# Reading an antibody interface on a DUF3253 protein

The most distinctive residue of this site is an arginine near the end of a helix, where the starting antibody met it with both an aromatic ring and an acidic side chain. It belongs to a DUF3253 domain-containing protein from Acidobacteriaceae, and the binder was an Fv with a heavy and a light chain. All structures and binding changes described here were computed, not measured.

Target sequence: MKREESTIRATILHLLKQRGEGKTICPSEVARAIAGDTRSDWEPWMEPIRNVAAGMADEGRLQITQRGHPVNAATAKGPIRLRLP

Starting antibody: VH: QVQLVQSGAEVKKPGSSVKVSCKASGGKFFILGLSWVRQAPGQGLEWMGGINLILDTTNYAQKFQGRVTITADESTSTAYMELSSLRSEDTAVYYCARLDFTDTDEDSDRAGLEIIWGQGTTVTVSS VL: QSALTQPASVSASPGQSITISCTGTSSDIIAHNDVSWYQQHPGKAPKLLIFDDDKRASGVSHRFSGSKSGNTASLTISGLQAEDEADYYCSSGLSGNNKVFGTGTKVTVL

Numbering is sequential along each chain. Antibody residues are marked heavy or light, and all others belong to the target.

That arginine, Arg32, lay against heavy Phe101 and formed a salt bridge with light Asp52. Heavy CDR-H1 and CDR-H2 covered the adjoining Ala33 and Ile34, CDR-H3 reached across to Arg19, Lys23 and Arg81, and the light chain met the stretch from Asp37 to Asp41.

## CDR-L3 and CDR-H2 around the helix end

When tyrosine was introduced in place of light Asn97, predicted binding held about steady. The asparagine had hydrogen-bonded to the Ala35 backbone and, through its own backbone, to Asp41, whereas tyrosine kept no consistent contact. Those bonds apparently added little here, and the starting antibody remained the best design so far.

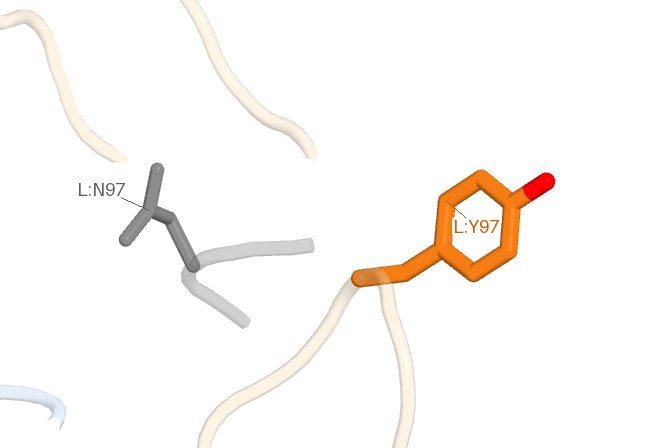
Tyrosine (orange) in place of light Asn97 (gray), with the old binder laid onto the new pose and no target residue (blue in other close-ups) near enough to draw. In every panel, a dashed line is a polar contact in that particular model; a bond that most other predictions lack is treated as absent in the text.

With valine in place of heavy Ile54, the antibody was predicted to outbind the starting design. Isoleucine had rested on Ala33, while valine, one carbon smaller, touched both Ala33 and Ile34. It may have fitted the helix more snugly, although heavy Glu106 lost its hydrogen bond and packing with Thr24. The valine was carried forward.

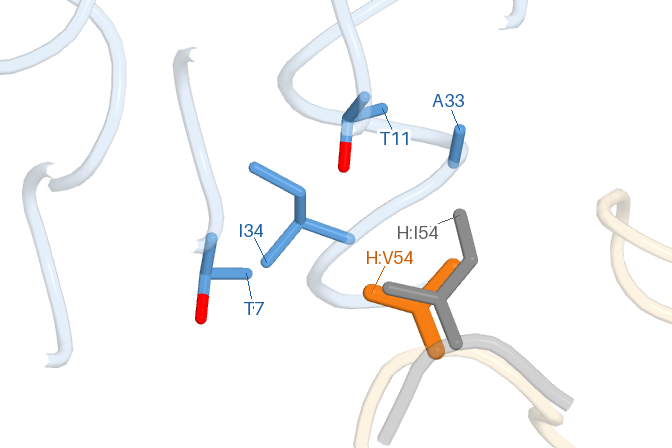
Valine in place of heavy Ile54, with target Thr7, Thr11, Ala33 and Ile34.

The mutant with glycine in place of light Ser95 was expected to bind much as the best design so far did. Serine had only grazed Ser40 and glycine made no lasting contact, so there seemed little to lose. The mutation was not kept.

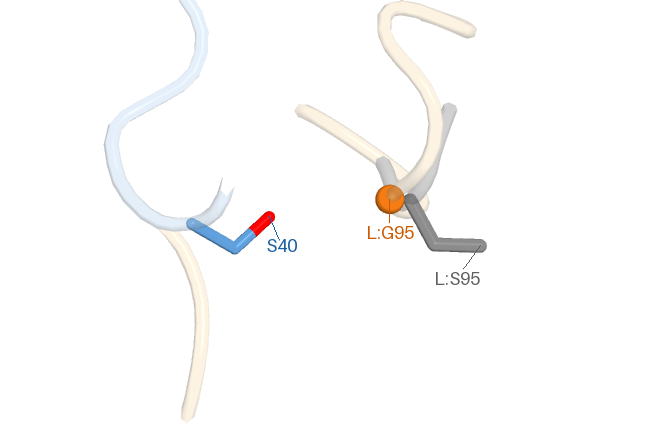
Glycine in place of light Ser95, with target Ser40.

Serine in place of light Gly96 was expected to leave binding about as it was. Both residues just brushed Asp41, and the added hydroxyl found no partner. Glycine stayed.

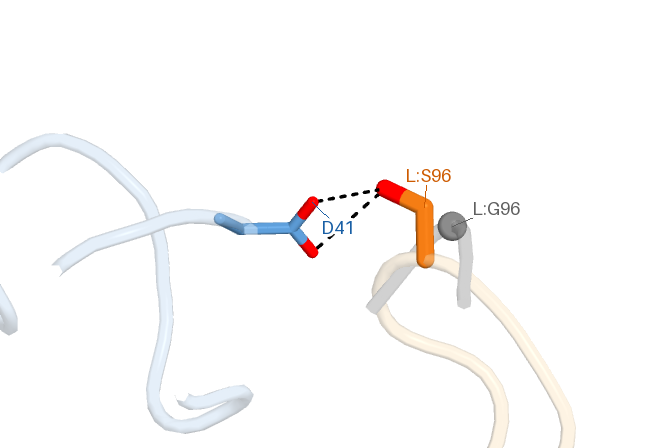
Serine in place of light Gly96, with target Asp41.

## Polar contacts across both chains

The next design put glutamine in place of heavy Glu106, tryptophan in place of light Asp52 and leucine in place of light Asn97, and the prediction was far looser binding. No reliable pose emerged, so only the old contacts can be read. Light Asp52 had paired with Arg32, light Asn97 had bonded to Ala35 and Asp41, and heavy Glu106 had sat loosely near Thr24 and Arg81. Trading a salt bridge for a bulky ring is a plausible cause, but the tryptophan was never tried alone.

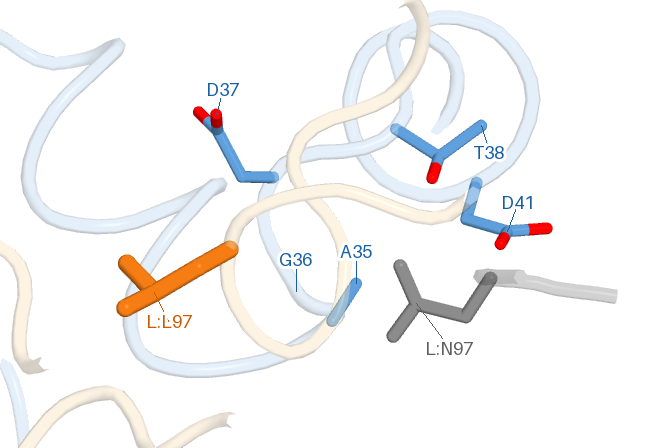
Leucine in place of light Asn97, laid onto the earlier design's pose, with target Ala35, Gly36, Asp37, Thr38 and Asp41.

When isoleucine in place of heavy Asn52, aspartate in place of heavy Thr102 and tyrosine in place of light Gly96 were introduced together, predicted binding declined sharply. Again the complex could not be modelled with confidence. An isoleucine side chain cannot reproduce the hydrogen bond from heavy Asn52 to the Ile34 backbone. The other positions had only skimmed Arg19 and Asp41, respectively, though new charge or bulk there could also have hurt.

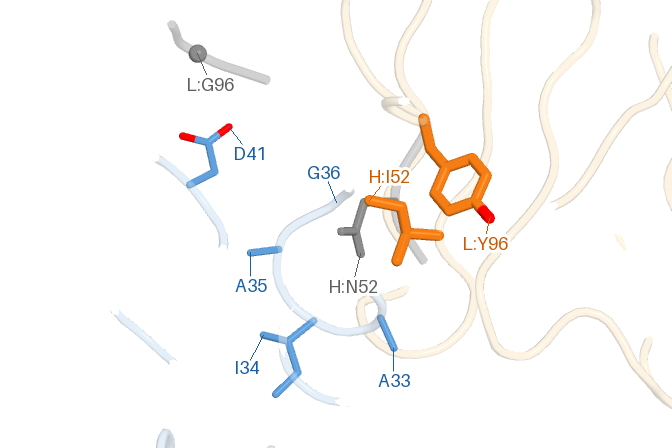
Isoleucine in place of heavy Asn52 and tyrosine in place of light Gly96, with target Ala33 to Gly36 and Asp41.

With glutamate in place of heavy Asp107, proline in place of heavy Leu113 and histidine in place of light Asp34, the antibody was predicted to fall far short of the best design so far. Its placement on the target was uncertain too. Previously, heavy Asp107 had leaned on Arg67, heavy Leu113 had grazed Arg32, and light Asp34 had formed a salt bridge with Arg39. Losing that charge pair or straining CDR-H3 with proline could each explain the drop. None of these triple mutants was kept.

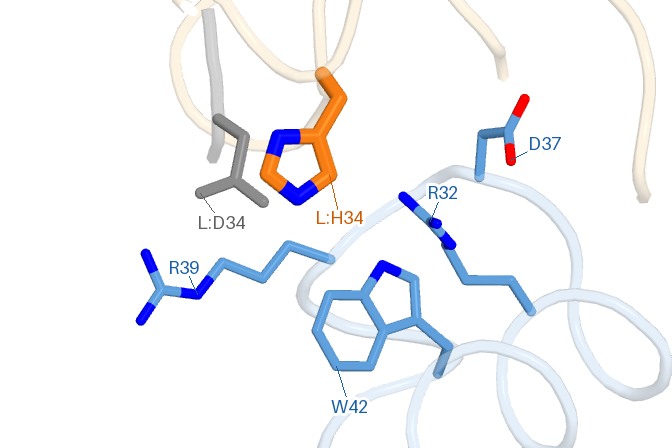
Histidine in place of light Asp34, with target Arg32, Asp37, Arg39 and Trp42.

The mutant with asparagine in place of heavy Glu106 was expected to bind less avidly than the best design so far. Glutamate had made glancing contact with Gly22, Thr24, Gly68 and Arg81, and the shorter, neutral asparagine held on to nothing. Such faint contacts explain little, but a negative charge may be useful near this basic part of the target. Glutamate stayed.

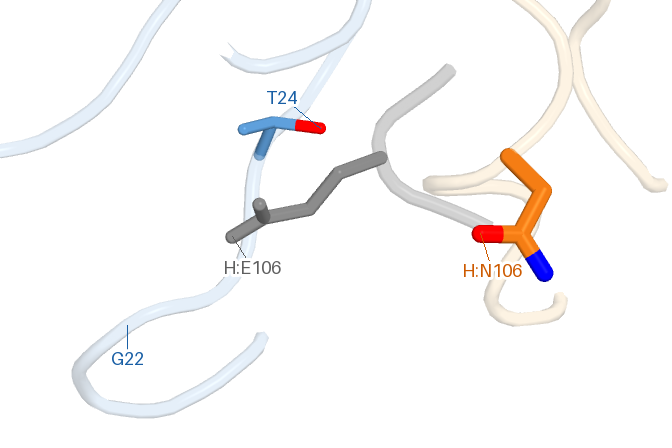
Asparagine in place of heavy Glu106, with target Gly22 and Thr24.

## CDR-H1 and the margins of the site

Histidine in place of heavy Gly33 was expected to improve binding. Glycine had made no regular contact, whereas histidine hydrogen-bonded to the backbone of Arg32, Ala33 and Gly36 and nestled against Ala33, Ala35 and Gly36. Heavy Phe101 also gained contact with Ala33. The last turn of a helix leaves carbonyl oxygens without their usual partners, so a ring that donates hydrogen bonds probably satisfied the backbone while filling empty space. This became the best design so far.

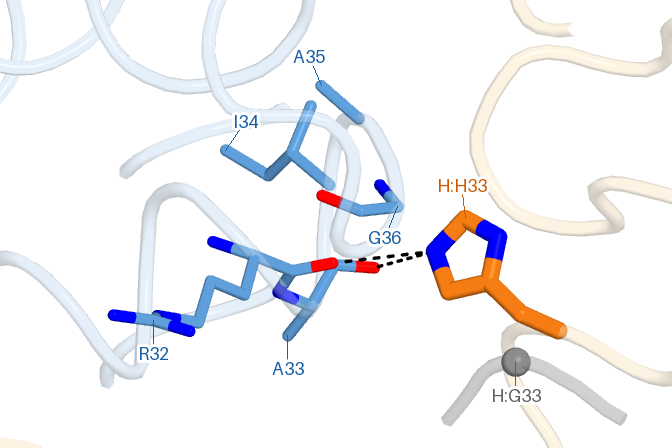
Histidine in place of heavy Gly33, with target Arg32 to Gly36.

With tyrosine in place of heavy Arg110, what the prediction showed was steady binding. Either side chain only skirted Cys26, Ser28 and Arg81. Removing a positive charge near Arg81 brought no evident benefit, and the mutation was set aside.

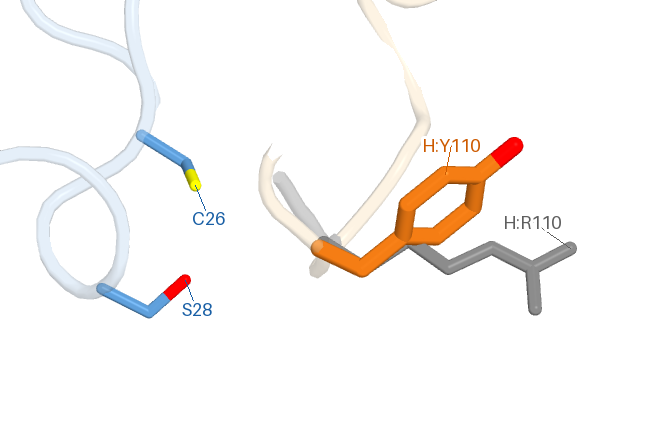
Tyrosine in place of heavy Arg110, with target Cys26 and Ser28.

When aspartate was introduced in place of light Ala31, computed binding hardly moved. Neither residue engaged the target consistently. Nearby, light Asn33 gained hydrogen bonds to Ser40 while light Asn97 lost one to Thr38, changes that may have offset each other. Alanine stayed.

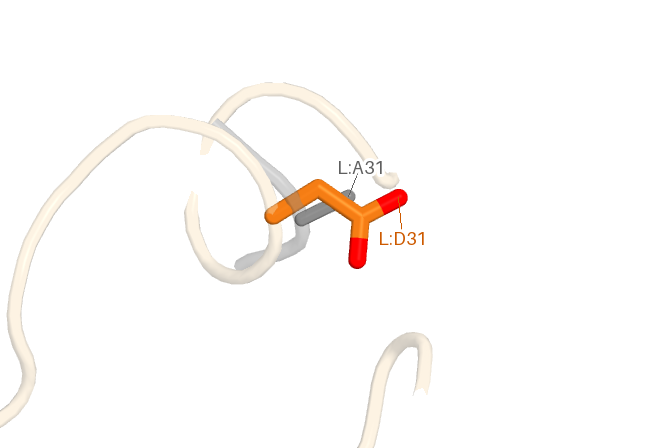
Aspartate in place of light Ala31, with no target residue near enough to draw.

## CDR-H3 from the helix to Arg67

With tyrosine in place of heavy Phe101, the antibody was predicted to underperform the best design so far. Tyrosine preserved the ring's contacts with Glu29, Arg32 and Ala33 and added hydrogen bonds to the backbone of the latter two. Elsewhere, heavy Phe30 reached His14 and heavy Asp109 bonded to Ser28. These gains do not explain the decline. Perhaps the hydroxyl was costly to bury, or competed with heavy His33 for the same backbone groups.

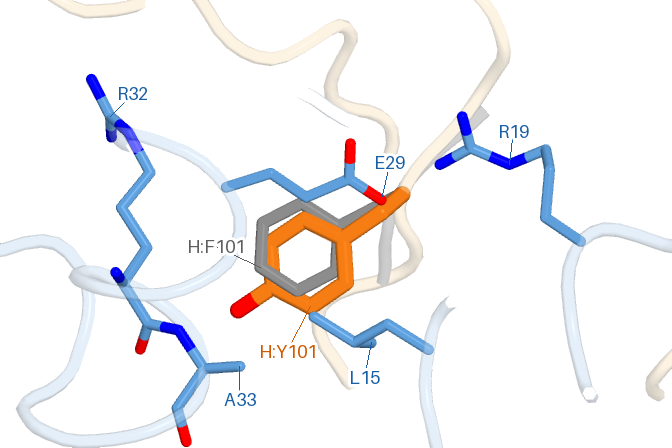
Tyrosine in place of heavy Phe101, with target Leu15, Arg19, Glu29, Arg32 and Ala33.

The mutant with asparagine in place of heavy Phe101 was expected to bind far less avidly. The small amide still touched Glu29 but no longer covered Arg32 or Ala33. Among other shifts, heavy Asp103 lost its packing against Arg19, and heavy Arg110 came near the like-charged Arg39. New hydrogen bonds from CDR-H3 to Thr24 and Ser28 did not compensate, suggesting that the broad nonpolar ring mattered more. Phenylalanine stayed through both designs.

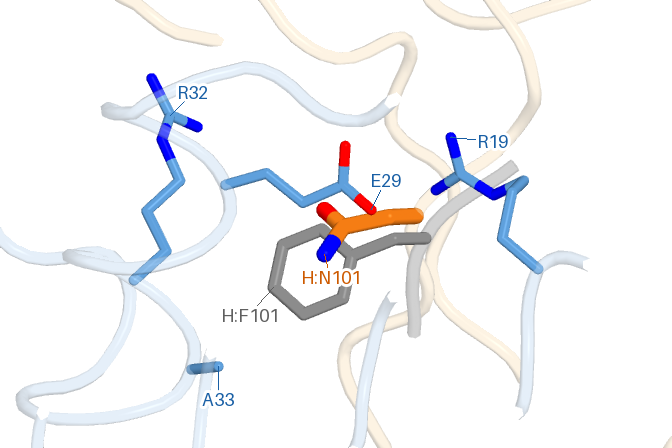
Asparagine in place of heavy Phe101, with target Arg19, Glu29, Arg32 and Ala33.

Leucine in place of heavy Asp107 was expected to leave binding essentially unchanged. Leucine settled against Arg67, which aspartate had only brushed in the best design so far. Closer packing on this loop residue apparently counted for little, and the leucine was not kept.

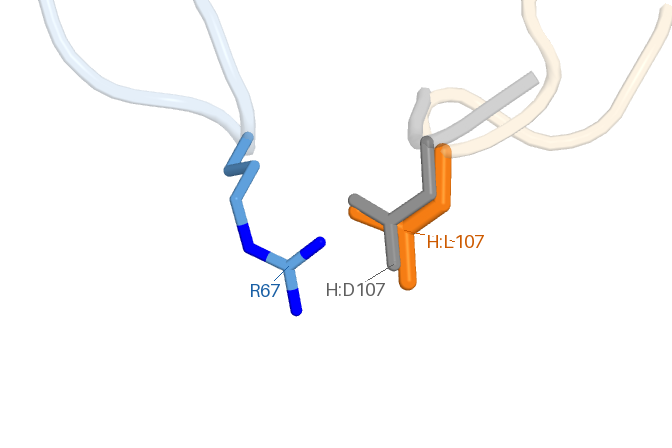
Leucine in place of heavy Asp107, with target Arg67.

With arginine in place of heavy Phe101, glutamine in place of heavy Asp107 and histidine in place of light Lys99, the prediction showed much looser binding. The new arginine paired with Asp37 but lay against the positive Arg32 and gave up Glu29 and Ala33. Glutamine remained marginal at Arg67, and histidine lost the lysine's faint contacts with Asp37 and Thr38. Heavy Asp103 also lost its salt bridge to Lys23, although CDR-L1 gained backbone bonds to Arg39. Losing the phenyl ring fits the earlier results as a cause, but the other mutations may have contributed. All were dropped.

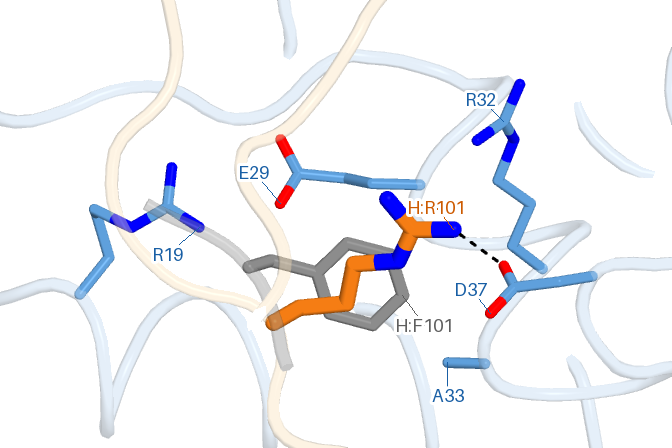
Arginine in place of heavy Phe101, with target Arg19, Glu29, Arg32, Ala33 and Asp37.

## The loops flanking the helix

When tyrosine in place of heavy Asn52, lysine in place of heavy Leu55 and glutamate in place of heavy Asp107 were introduced, predicted binding fell steeply. Tyrosine exchanged the bond to the Ile34 backbone for contact with Gly36 and a bond to the Asp37 backbone. Lysine still lay on Ile34, and glutamate drifted from Arg67. Notably, heavy His33 lost its bonds to Arg32 and Ala33, so the altered CDR-H2 may have disturbed its neighbour's grip on the helix end. The design was not kept.

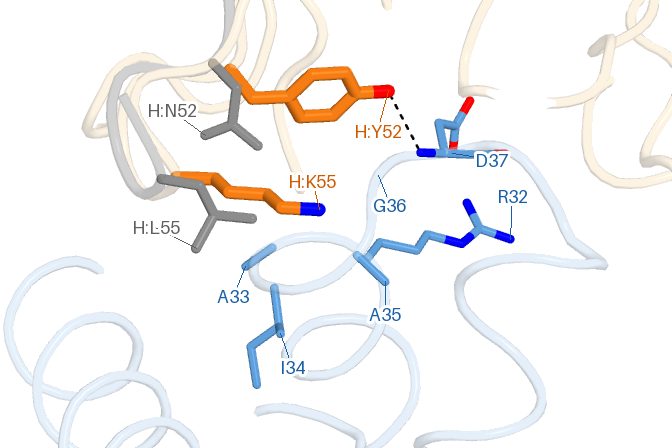
Tyrosine in place of heavy Asn52 and lysine in place of heavy Leu55, with the old binder laid onto the new pose and target Arg32 to Asp37 drawn.

With tyrosine in place of heavy Arg110, proline in place of heavy Ala111 and glycine in place of light Ser95, the antibody was predicted to outbind the best design so far. Proline kept alanine's contact with Glu29 and added Arg32, while the tyrosine and glycine touched the target only lightly. Along CDR-H3, heavy Asp105, Glu106 and Asp109 gained hydrogen bonds to target Arg81, Thr24 and Ser28, respectively, though light Asn97 lost its bond to Thr38.

Proline restricts the backbone and may have held the loop in a suitable shape. The other mutations had each been neutral alone, but proline was never tried by itself, so the credit belongs to the combination. All three were carried forward.

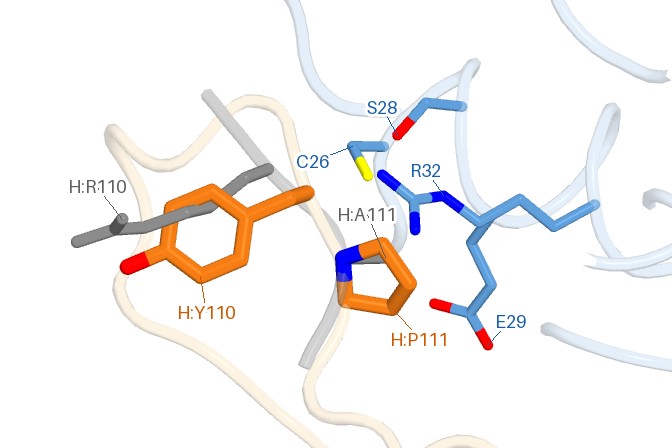
Proline in place of heavy Ala111 and tyrosine in place of heavy Arg110, with target Cys26, Ser28, Glu29 and Arg32.

The mutant with phenylalanine in place of heavy Leu32 was expected to bind about as well as the best design so far. The ring kept leucine's contact with Ala33 and extended to His14 and Leu15. The contacts do not explain why this wider reach brought no gain, and leucine stayed.

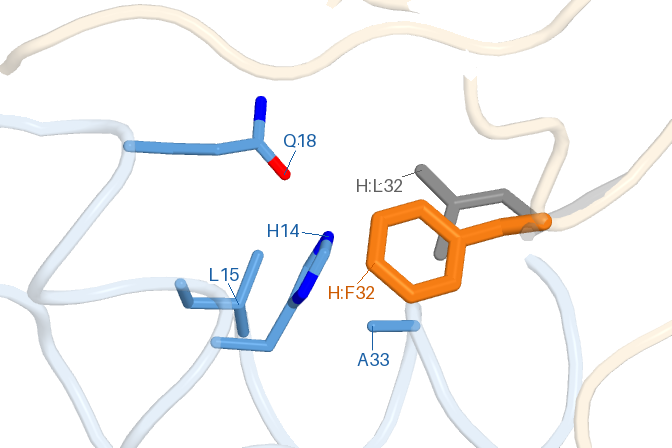
Phenylalanine in place of heavy Leu32, with target His14, Leu15, Gln18 and Ala33.

## The interface as a whole

The best design overall carried heavy His33, Val54, Tyr110 and Pro111, together with light Gly95. It was predicted to bind far better than the starting antibody, and its interface was modelled with confidence.

Final sequence: VH: QVQLVQSGAEVKKPGSSVKVSCKASGGKFFILHLSWVRQAPGQGLEWMGGINLVLDTTNYAQKFQGRVTITADESTSTAYMELSSLRSEDTAVYYCARLDFTDTDEDSDYPGLEIIWGQGTTVTVSS VL: QSALTQPASVSASPGQSITISCTGTSSDIIAHNDVSWYQQHPGKAPKLLIFDDDKRASGVSHRFSGSKSGNTASLTISGLQAEDEADYYCSSGLGGNNKVFGTGTKVTVL

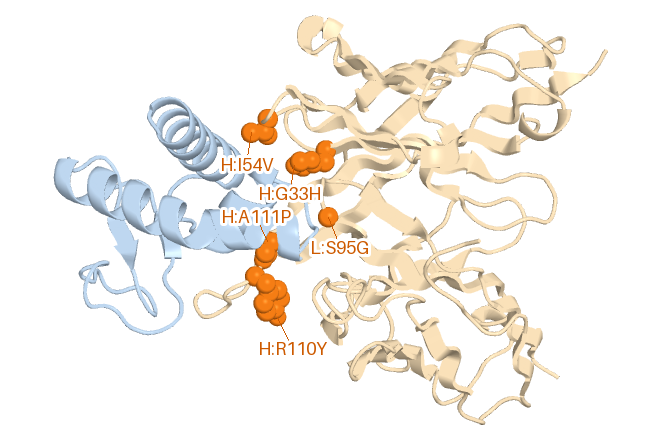
The whole final complex, with the target pale blue, the antibody pale orange and the side chains that differ from the start as orange spheres.

The predictions favor a close fit over the target helix from Glu29 to its end. That means phenylalanine at heavy 101, histidine at heavy 33 to bond to the exposed backbone, and a compact valine at heavy 54, beside heavy Leu55 on Ile34. Proline at heavy 111 is favored in company with heavy Tyr110 and light Gly95.

Around this core, the favored design pairs opposite charges: heavy Asp103 with Arg19 and Lys23, light Asp52 with Arg32, light Asp34 with Arg39, and light Lys99 with Asp37. It also keeps heavy Asn52 on the Ile34 backbone. None of these was mutated alone, so their individual value is inferred, whereas glutamate at heavy 106 was directly preferred to asparagine.

The predictions argue against making heavy 101 more polar, even by a hydroxyl, and against combinations that remove the salt bridges or dislodge heavy His33. Single changes at light 31, light 95 to 97 and heavy 110 offered little, as did extra packing at heavy 32 and 107, so an added contact is not enough reason to expect tighter binding.